# A nanobody against a CRAL-TRIO domain protein

The target was a CRAL-TRIO domain-containing protein from a viral metagenome.

Target sequence: MNGIIVDKNIMTIDIITLLNLRSNNISDNTIINHISSFLQSINVLIINIGKTLTISKIEKNLSFIKKIAIMFYSFQDLNIKSCKLINTPSSFSSIFKFVKPLLTKNALDVIEFEAAPKSECLF

Starting nanobody, numbered sequentially along the chain: EVQLVESGGGLVQPGGSLRLSCAASGRTLRDFTMGWFRQAPGQEREFVALISSSDDLTDYSDSAKGRFTISRDNAKNTVYLQMNSLKPEDTGVYFCAAAEDIWDLEIYWGQGTQVTVSS

Predicted starting complex, target first:
Amino acid sequence: MNGIIVDKNIMTIDIITLLNLRSNNISDNTIINHISSFLQSINVLIINIGKTLTISKIEKNLSFIKKIAIMFYSFQDLNIKSCKLINTPSSFSSIFKFVKPLLTKNALDVIEFEAAPKSECLF
Amino acid sequence: EVQLVESGGGLVQPGGSLRLSCAASGRTLRDFTMGWFRQAPGQEREFVALISSSDDLTDYSDSAKGRFTISRDNAKNTVYLQMNSLKPEDTGVYFCAAAEDIWDLEIYWGQGTQVTVSS
Repeated sequence: MNGIIVDKNIMTIDIITLLNLRSNNISDNTIINHISSFLQSINVLIINIGKTLTISKIEKNLSFIKKIAIMFYSFQDLNIKSCKLINTPSSFSSIFKFVKPLLTKNALDVIEFEAAPKSECLF
Repeated sequence: EVQLVESGGGLVQPGGSLRLSCAASGRTLRDFTMGWFRQAPGQEREFVALISSSDDLTDYSDSAKGRFTISRDNAKNTVYLQMNSLKPEDTGVYFCAAAEDIWDLEIYWGQGTQVTVSS
């Protein structure tokens, strides 16, 4: 599936590409089921946010973002040891900081940023 | 289902102070994480401050720390941003935001109030 790459134990998710699939009428469940099929086999999650992501785009897709979070929350005890967020624009960092108090401690403990200010994965 | 209205913006000189208010209607703010964001012309909206629904824990952007104070009055269903030692770079439209929980996540926004810091 475009926007999801699995190489051995590493999954890479391209957020903008997934949001474009939604705009092209790919169902949220199709995307979620595809990601879910790999969760037991991965240790590292890389989330490519995308520098063009805006607050408006986040808001328009908030229901899908919530479904992604619920999927990872359901697998909270999985083998995922590392969650890296890359290419994070200020819009994402601002929203993430605002919603951070709603996140679980387990999700916060595994997140790290690549070459950017501190921000954290939703899981 | 919740409506947010900001007020208290205006023109102020550098070093001055303003107090912004965000009045809510439709639902009580007691269970919401409340926050303030700002947007300068040509830039994306950025985080300024939050106050959590539990324990009234607060957090601030690096630029706001030590100068701005967020507070809430649940009896008045209102959130405040006290802004002191204002700088020209604080100029922008200030938006109130509300979010309740991750499982029913919805972010409600006000329409914004203009703050201008200029000589």

All structures and binding outcomes described here were predicted by a computer model, and none was measured.

## The CDR2 edge and the surroundings of target Phe98

The first variant, Asp59→Gln, was predicted to weaken binding greatly, so the starting design remained the incumbent, the best design so far. The binder's Asp59, in CDR2, had only grazed target Lys97, and with glutamine there the model could not place the nanobody reliably. Opposite charges attract without close packing, so the loss of the carboxylate may have mattered more than the faint contact suggested.

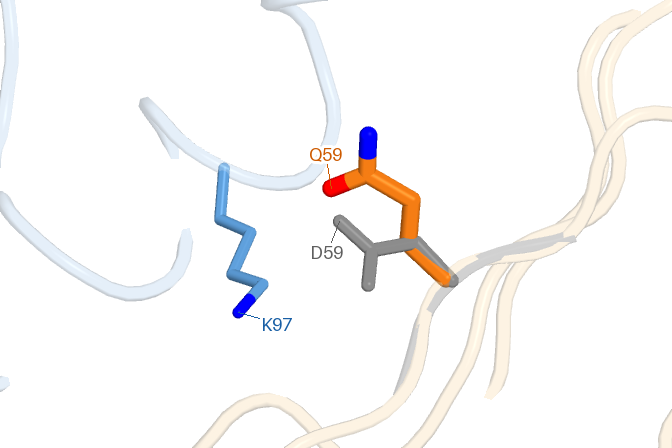
Asp59→Gln beside target Lys97 on the incumbent's pose, with the old side chain gray, the new one orange and the target blue. Here and below, any dashes link polar atoms that lie close in one sampled model; only those that persist from model to model count as bonds in the text.

Thr33→Arg + Asp59→Asn + Asp104→Glu scored far below the incumbent. The binder's Thr33, in CDR1, had rested on target Phe98, while its Asp104, in CDR3, had brushed target Lys66. No dependable pose emerged. The charge at position 59 was again missing, and a long, cationic arginine may have suited the space beside Phe98 poorly, but these effects could not be separated.

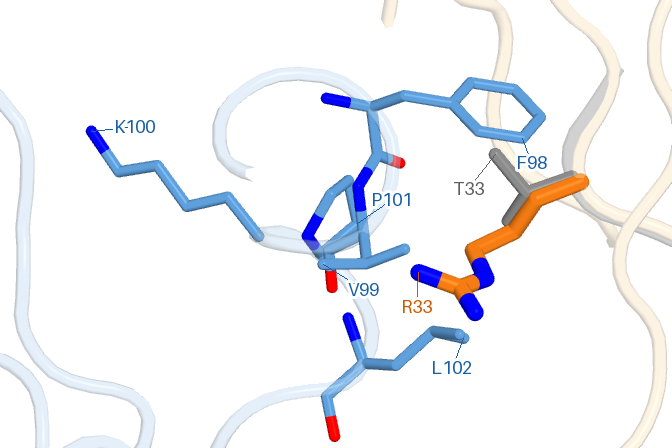
Thr33→Arg laid onto the incumbent's pose, near target Phe98, Lys100 and Pro101.

With Thr33→Asn + Ala99→Val, computed binding went down sharply. Both original binder residues had lain against target Phe98, so the variant altered the surroundings of that ring from CDR1 and CDR3 at once. Its placement was too uncertain to show which substitution, or whether only the pair, was responsible.

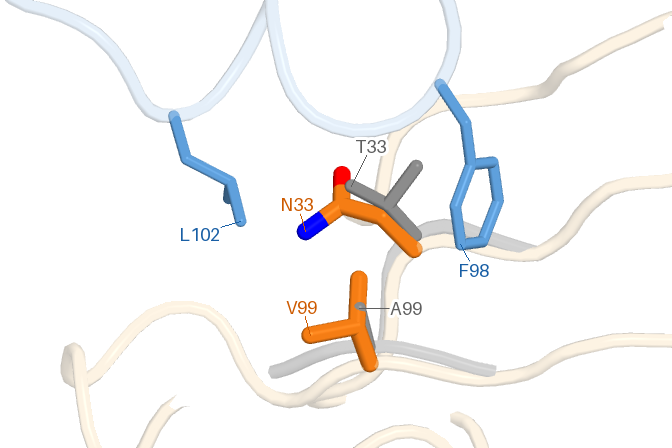
Thr33→Asn + Ala99→Val on the incumbent's pose, with target Phe98 and Leu102.

## CDR3 and the surface around target Leu62

Glu100→Asp + Leu105→Asn + Ile107→Val was much less likely to bind, by the model. The binder's Leu105 and Ile107 had covered target Leu62, with Ile107 also reaching target Ile95, whereas its Glu100 had scarcely met target Leu102. The variant had no trustworthy pose. Making one hydrophobic side chain polar and shortening its neighbour plausibly left this nonpolar surface poorly covered.

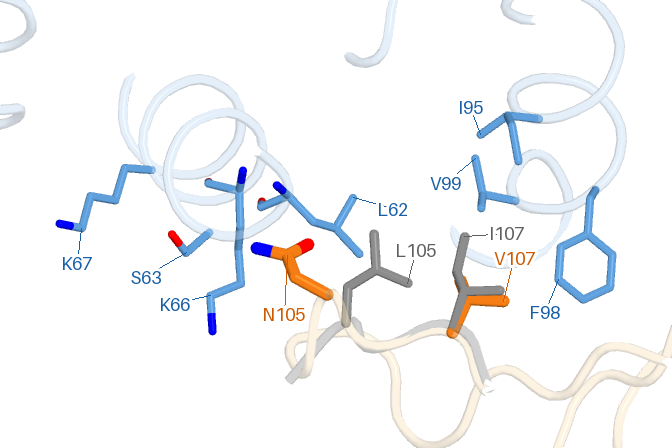
Leu105→Asn and Ile107→Val on the incumbent's pose, near target Leu62, Lys66 and Ile95.

Asp59→Ala + Ala99→Leu + Ile107→Thr was predicted to be severely damaging. It removed the acid near target Lys97, put a bulky side chain where alanine had fitted against target Phe98, and brought a hydroxyl to the site facing target Leu62 and Ile95. Any of these could have been costly, and the model found no convincing arrangement from which to judge.

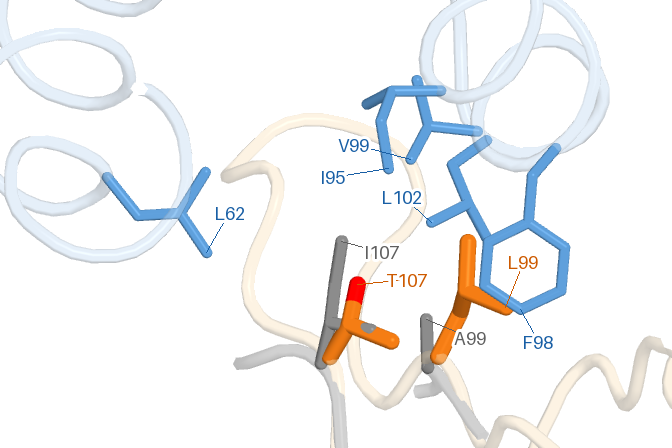
Ala99→Leu and Ile107→Thr on the incumbent's pose, among target Leu62, Ile95, Phe98 and Leu102.

Glu100→Tyr + Leu105→Pro scored below the incumbent. The binder's Glu100 had been marginal to the interface, near target Leu102, but its Leu105 had packed against target Leu62. Proline reaches less far than leucine and restricts the backbone, so it may have distorted CDR3, although the new pose was too doubtful to confirm this or to clear the tyrosine.

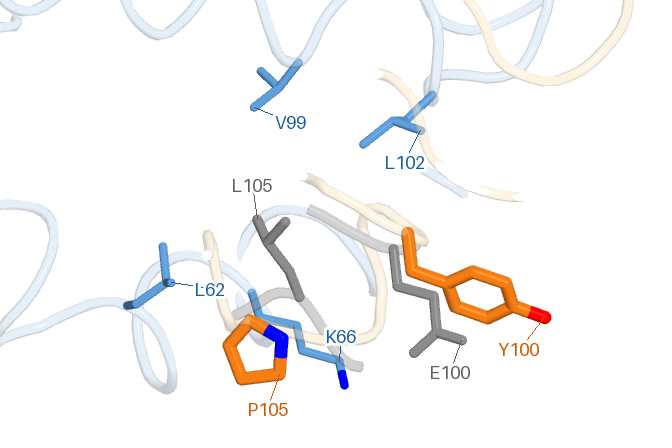
Glu100→Tyr + Leu105→Pro with target Leu62, Lys66, Val99 and Leu102.

## The loops facing target residues 97 to 103

Computed binding fell with Leu50→Thr + Ala97→Gly + Ile102→Val. In the incumbent, binder Leu50 had touched target Phe98 and Pro101, binder Ala97 had met the same phenylalanine, and binder Ile102 had leaned on target Leu103. Each substitution removed nonpolar bulk, so thinner packing was a reasonable explanation, though the variant's own contacts could not be established.

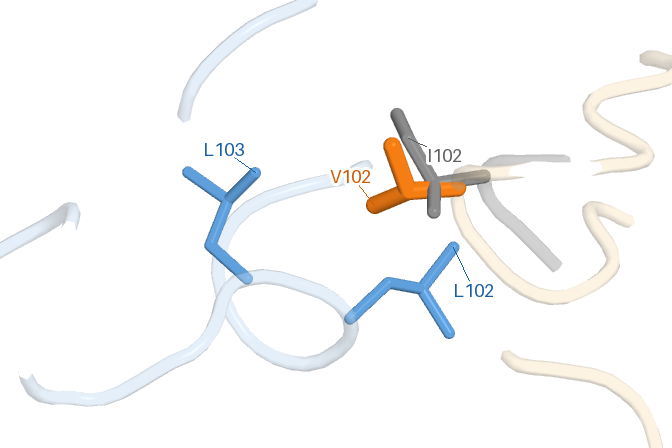
Ile102→Val beside target Leu102 and Leu103.

Thr33→Asn + Ile102→Tyr was predicted to strengthen binding and became the incumbent. Where threonine had simply packed against target Phe98, Asn33 hydrogen-bonded to the backbone of target Lys97 and Phe98 and lay against Phe98 and Pro101. A side-chain amide is well suited to pairing with exposed backbone groups. The binder's Tyr102 gave up isoleucine's contact with target Leu103 and found no lasting partner.

The pose also shifted. In the framework, Phe37 moved from target Ser94 and Ile95 to Ile55, Arg45 left that isoleucine, and Phe47 gained target Ser91 and Ile95. The new hydrogen bonds offered an attractive explanation, but neither substitution was tested alone, and Asn33 had earlier fared badly alongside Val99.

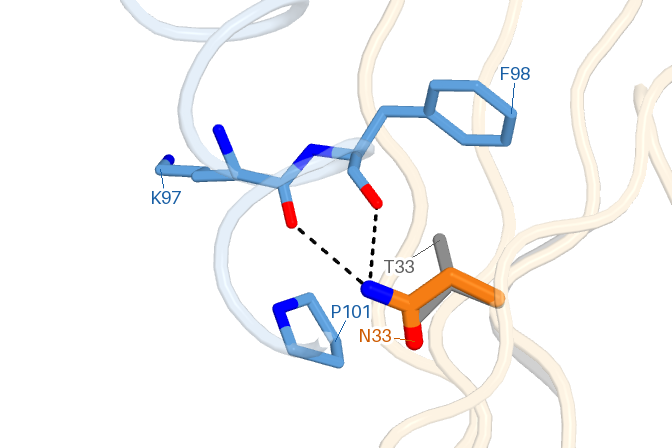
Thr33→Asn with target Lys97, Phe98 and Pro101, the earlier binder laid onto the new pose.

Glu100→Asp + Glu106→Ile + Ile107→Met scored far below this new incumbent. The binder's Glu100 and Glu106 had only skimmed the target around Leu102, while its Ile107 had nestled among target Glu59, Leu62, Phe98 and Leu102. The model could not settle on a pose. Flexible methionine may have been a poor replacement for branched isoleucine despite being hydrophobic, or the other substitutions may have reshaped the loop.

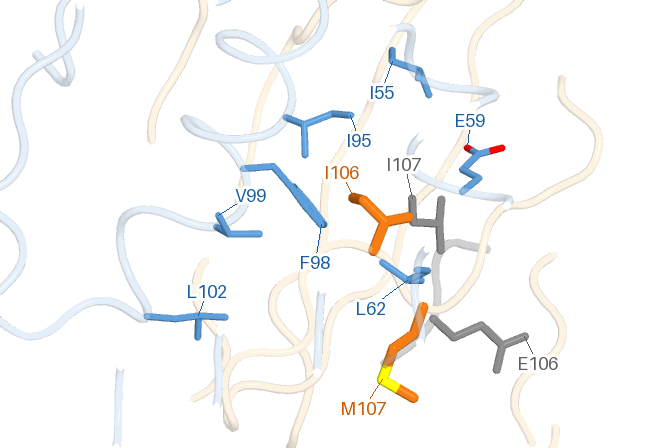
Glu106→Ile and Ile107→Met near target Glu59, Leu62, Phe98 and Leu102.

With Arg30→Ser + Glu100→Gln + Trp103→Glu, computed binding went up, and all three substitutions were carried forward. Binder positions 30 and 103 had no persistent target contact before or after, and Gln100 grazed target Pro101 and Leu102 just as glutamate had. The binder's Asp101 newly packed against target Lys105. Beyond that, the contacts did little to explain the gain.

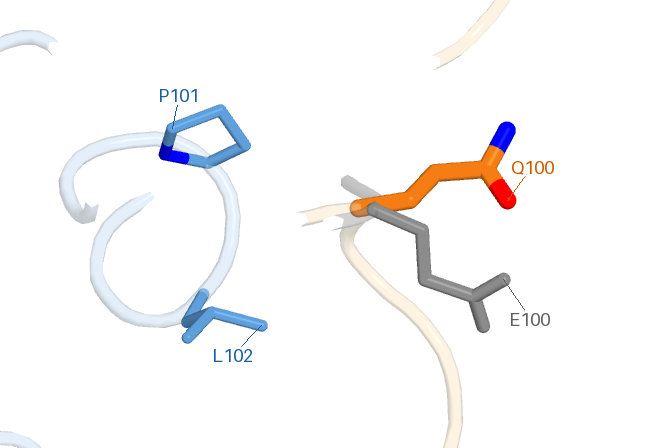
Glu100→Gln beside target Pro101 and Leu102.

Asn33→Gly + Ala99→Pro made the nanobody much less likely to bind, by the model. Glycine lost the asparagine's hydrogen bonds to the target backbone, along with its packing, whereas proline kept alanine's contacts with target Phe98 and Leu102. The pose moved, separating binder Phe47 from target Ser91 and Ile95 and breaking a hydrogen bond from binder Asp59 to target Ser94. A new salt bridge between binder Asp101 and target Lys66 evidently did not compensate. The contacts pointed to the loss of Asn33, though proline could also have driven the movement.

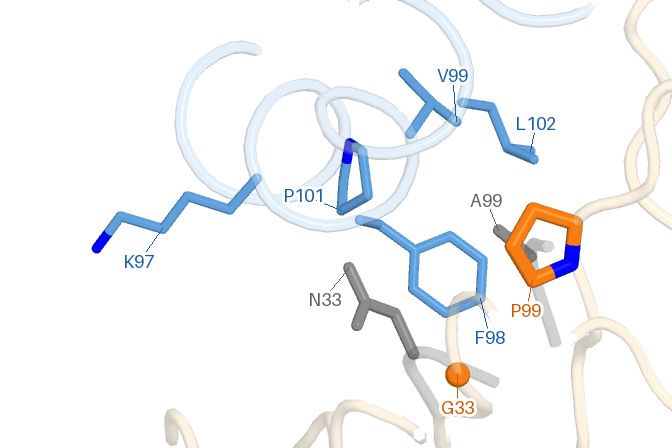
Asn33→Gly + Ala99→Pro with target Lys97, Phe98, Pro101 and Leu102.

Ala99→Val alone was predicted to be tolerated, scoring about level with the incumbent, and was not adopted. Valine retained target Phe98 and Leu102 and added Pro101, but binder Asp101 lost target Lys105 and binder Ile107 lost target Leu62. The changes may have cancelled out. Since Val99 coexisted with Asn33 here, their earlier poor showing apparently depended on the surrounding sequence or pose.

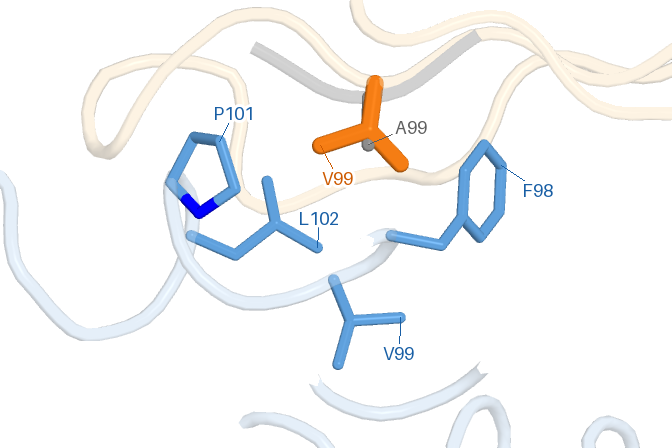
Ala99→Val among target Phe98, Val99, Pro101 and Leu102.

## CDR2 and CDR3 at the rim of the interface

Asp59→Lys + Leu105→Gly + Ile107→Thr sent computed binding steeply down. By now the binder's Asp59 formed a salt bridge with target Lys97 as well as its hydrogen bond to Ser94. Binder Leu105 lay on target Leu62, Ser63, Lys66 and Leu102, and binder Ile107 on target Ile55, Glu59, Leu62, Phe98 and Leu102. No credible pose remained. Charge repulsion and the loss of hydrophobic cover were both likely contributors, in unknown proportions.

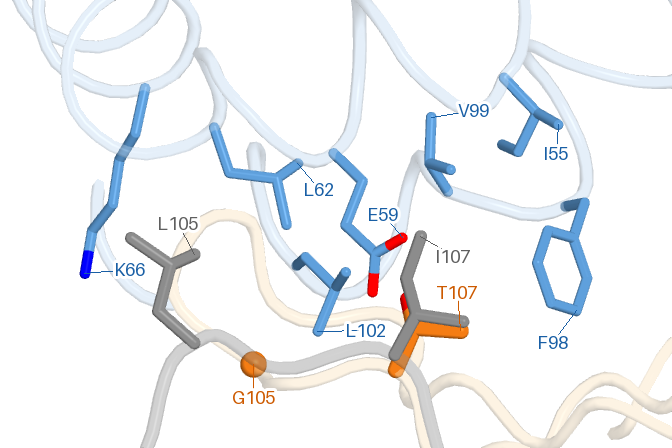
Leu105→Gly and Ile107→Thr on the incumbent's pose, with target Ile55, Leu62, Phe98 and Leu102.

Asp59→Glu left predicted binding essentially unchanged, and the incumbent kept its aspartate. The longer acid preserved the hydrogen bond to target Ser94 and the salt bridge with target Lys97, and also packed against that lysine. Set beside the result for the similarly sized but neutral glutamine, admittedly in an earlier background, this suggested that charge mattered more than length.

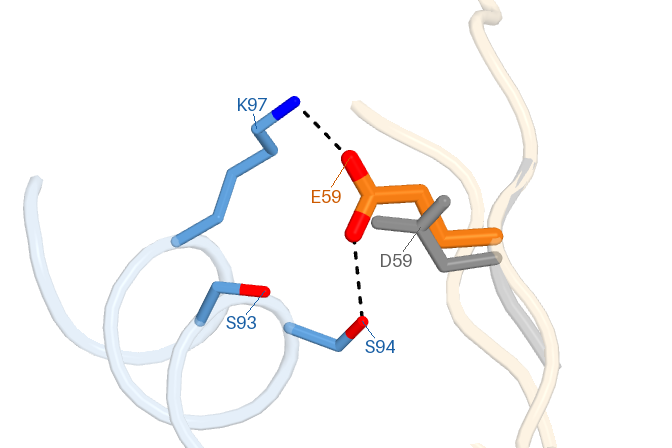
Asp59→Glu with target Ser93, Ser94 and Lys97.

Ser53→Lys was predicted to be advantageous and gave the next incumbent. Serine at this CDR2 position had made no regular contact, whereas lysine reached target Pro101, whose ring offers a nonpolar surface for a methylene chain. In CDR3, Tyr102 gained a backbone hydrogen bond with target Lys66 and packing on target Ile70, while Asp101 parted from target Lys105. The gain belonged to this single substitution, but it could have arisen directly or through the adjustment of CDR3.

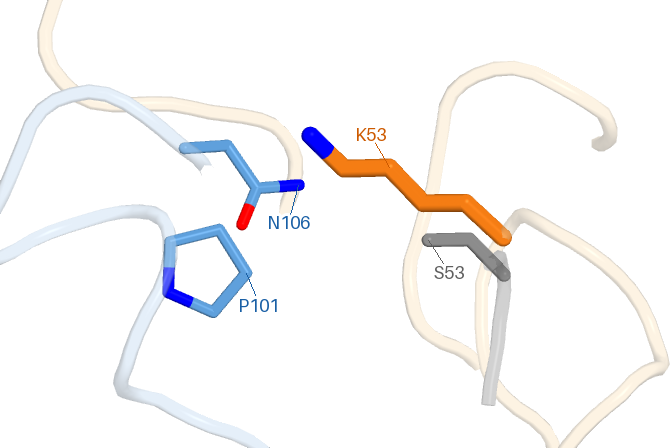
Ser53→Lys near target Pro101 and Asn106.

Asp101→Asn scored about the same as the incumbent and was not retained. Acid and amide alike made only glancing contact with target Pro101 and Leu102, so the charge appeared dispensable. The binder's Lys53 lost its packing on target Pro101 at no evident cost, which cautioned against attributing the preceding gain to that contact alone.

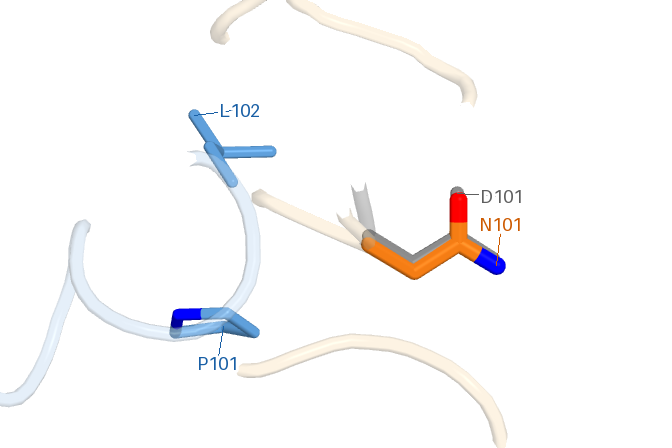
Asp101→Asn beside target Pro101 and Leu102.

Ala99→Val + Asp101→Asn + Glu106→Arg was predicted to weaken binding severely. The binder's Val99 still met target Phe98 and Leu102, and its Asn101 now packed on that leucine, but Arg106 lost glutamate's light contact with target Leu62 and Leu102. In a shifted pose, binder Phe37 gained target Ser94 and Ile95, while binder Asn33 reached target Leu102 and lost both its backbone hydrogen bonding and its packing on Phe98. The first two substitutions had each been tolerated singly, so suspicion fell on the charge reversal, although a combined effect remained possible.

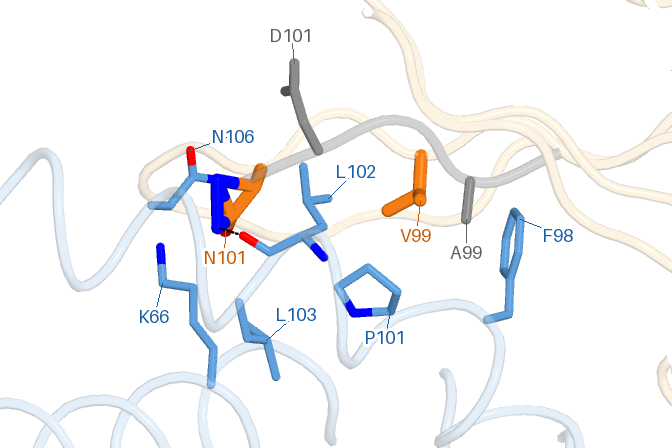
Ala99→Val and Asp101→Asn with target Lys66, Phe98, Pro101 and Leu102.

## The interface as a whole

The best design was the incumbent established by Ser53→Lys. It carried Arg30→Ser + Thr33→Asn + Ser53→Lys + Glu100→Gln + Ile102→Tyr + Trp103→Glu, had a confidently modelled interface, and scored far above the starting nanobody in predicted binding.

Final sequence: EVQLVESGGGLVQPGGSLRLSCAASGRTLSDFNMGWFRQAPGQEREFVALISKSDDLTDYSDSAKGRFTISRDNAKNTVYLQMNSLKPEDTGVYFCAAAQDYEDLEIYWGQGTQVTVSS

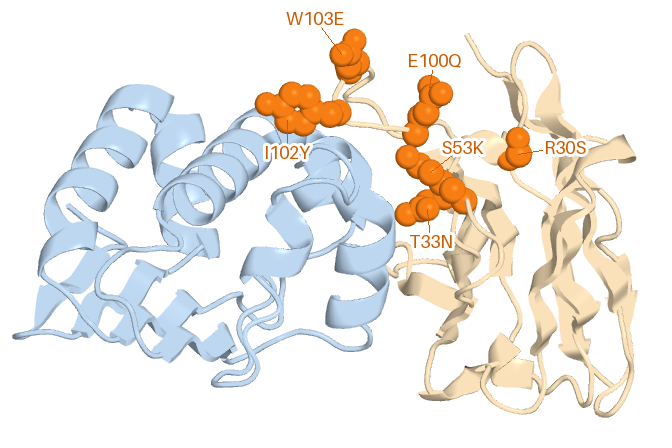
The whole final complex, with the target pale blue, the binder pale orange and the side chains that differ from the start as orange spheres.

The predictions favored a binder that enclosed target Phe98 and covered the nonpolar surface of Ile55, Leu62 and Leu102. On the binder, this meant small side chains at 97 and 99, with valine tolerated singly at 99, and larger aliphatic ones at Leu50, Leu105 and Ile107, although the evidence for those three came from combined substitutions. The framework aromatics Phe37, Phe47 and Trp109, never varied, extended the packing, and Trp109 hydrogen-bonded to target Glu59.

Around that core, the model favored asparagine at binder position 33, paired with the target backbone at Lys97 and Phe98, an acid of either length at 59 for target Ser94 and Lys97, and lysine at 53. The binder's Tyr102 ended up lying against target Lys66, Ile70 and Leu103 through Lys105, with its backbone hydrogen-bonded to that of target Pro101.

The predictions went against variants that removed the acid at binder position 59, shortened Leu105 or Ile107 or made them polar, or put glycine or arginine at 33. Combinations that introduced proline into CDR3 or replaced its Glu106 were also disfavored.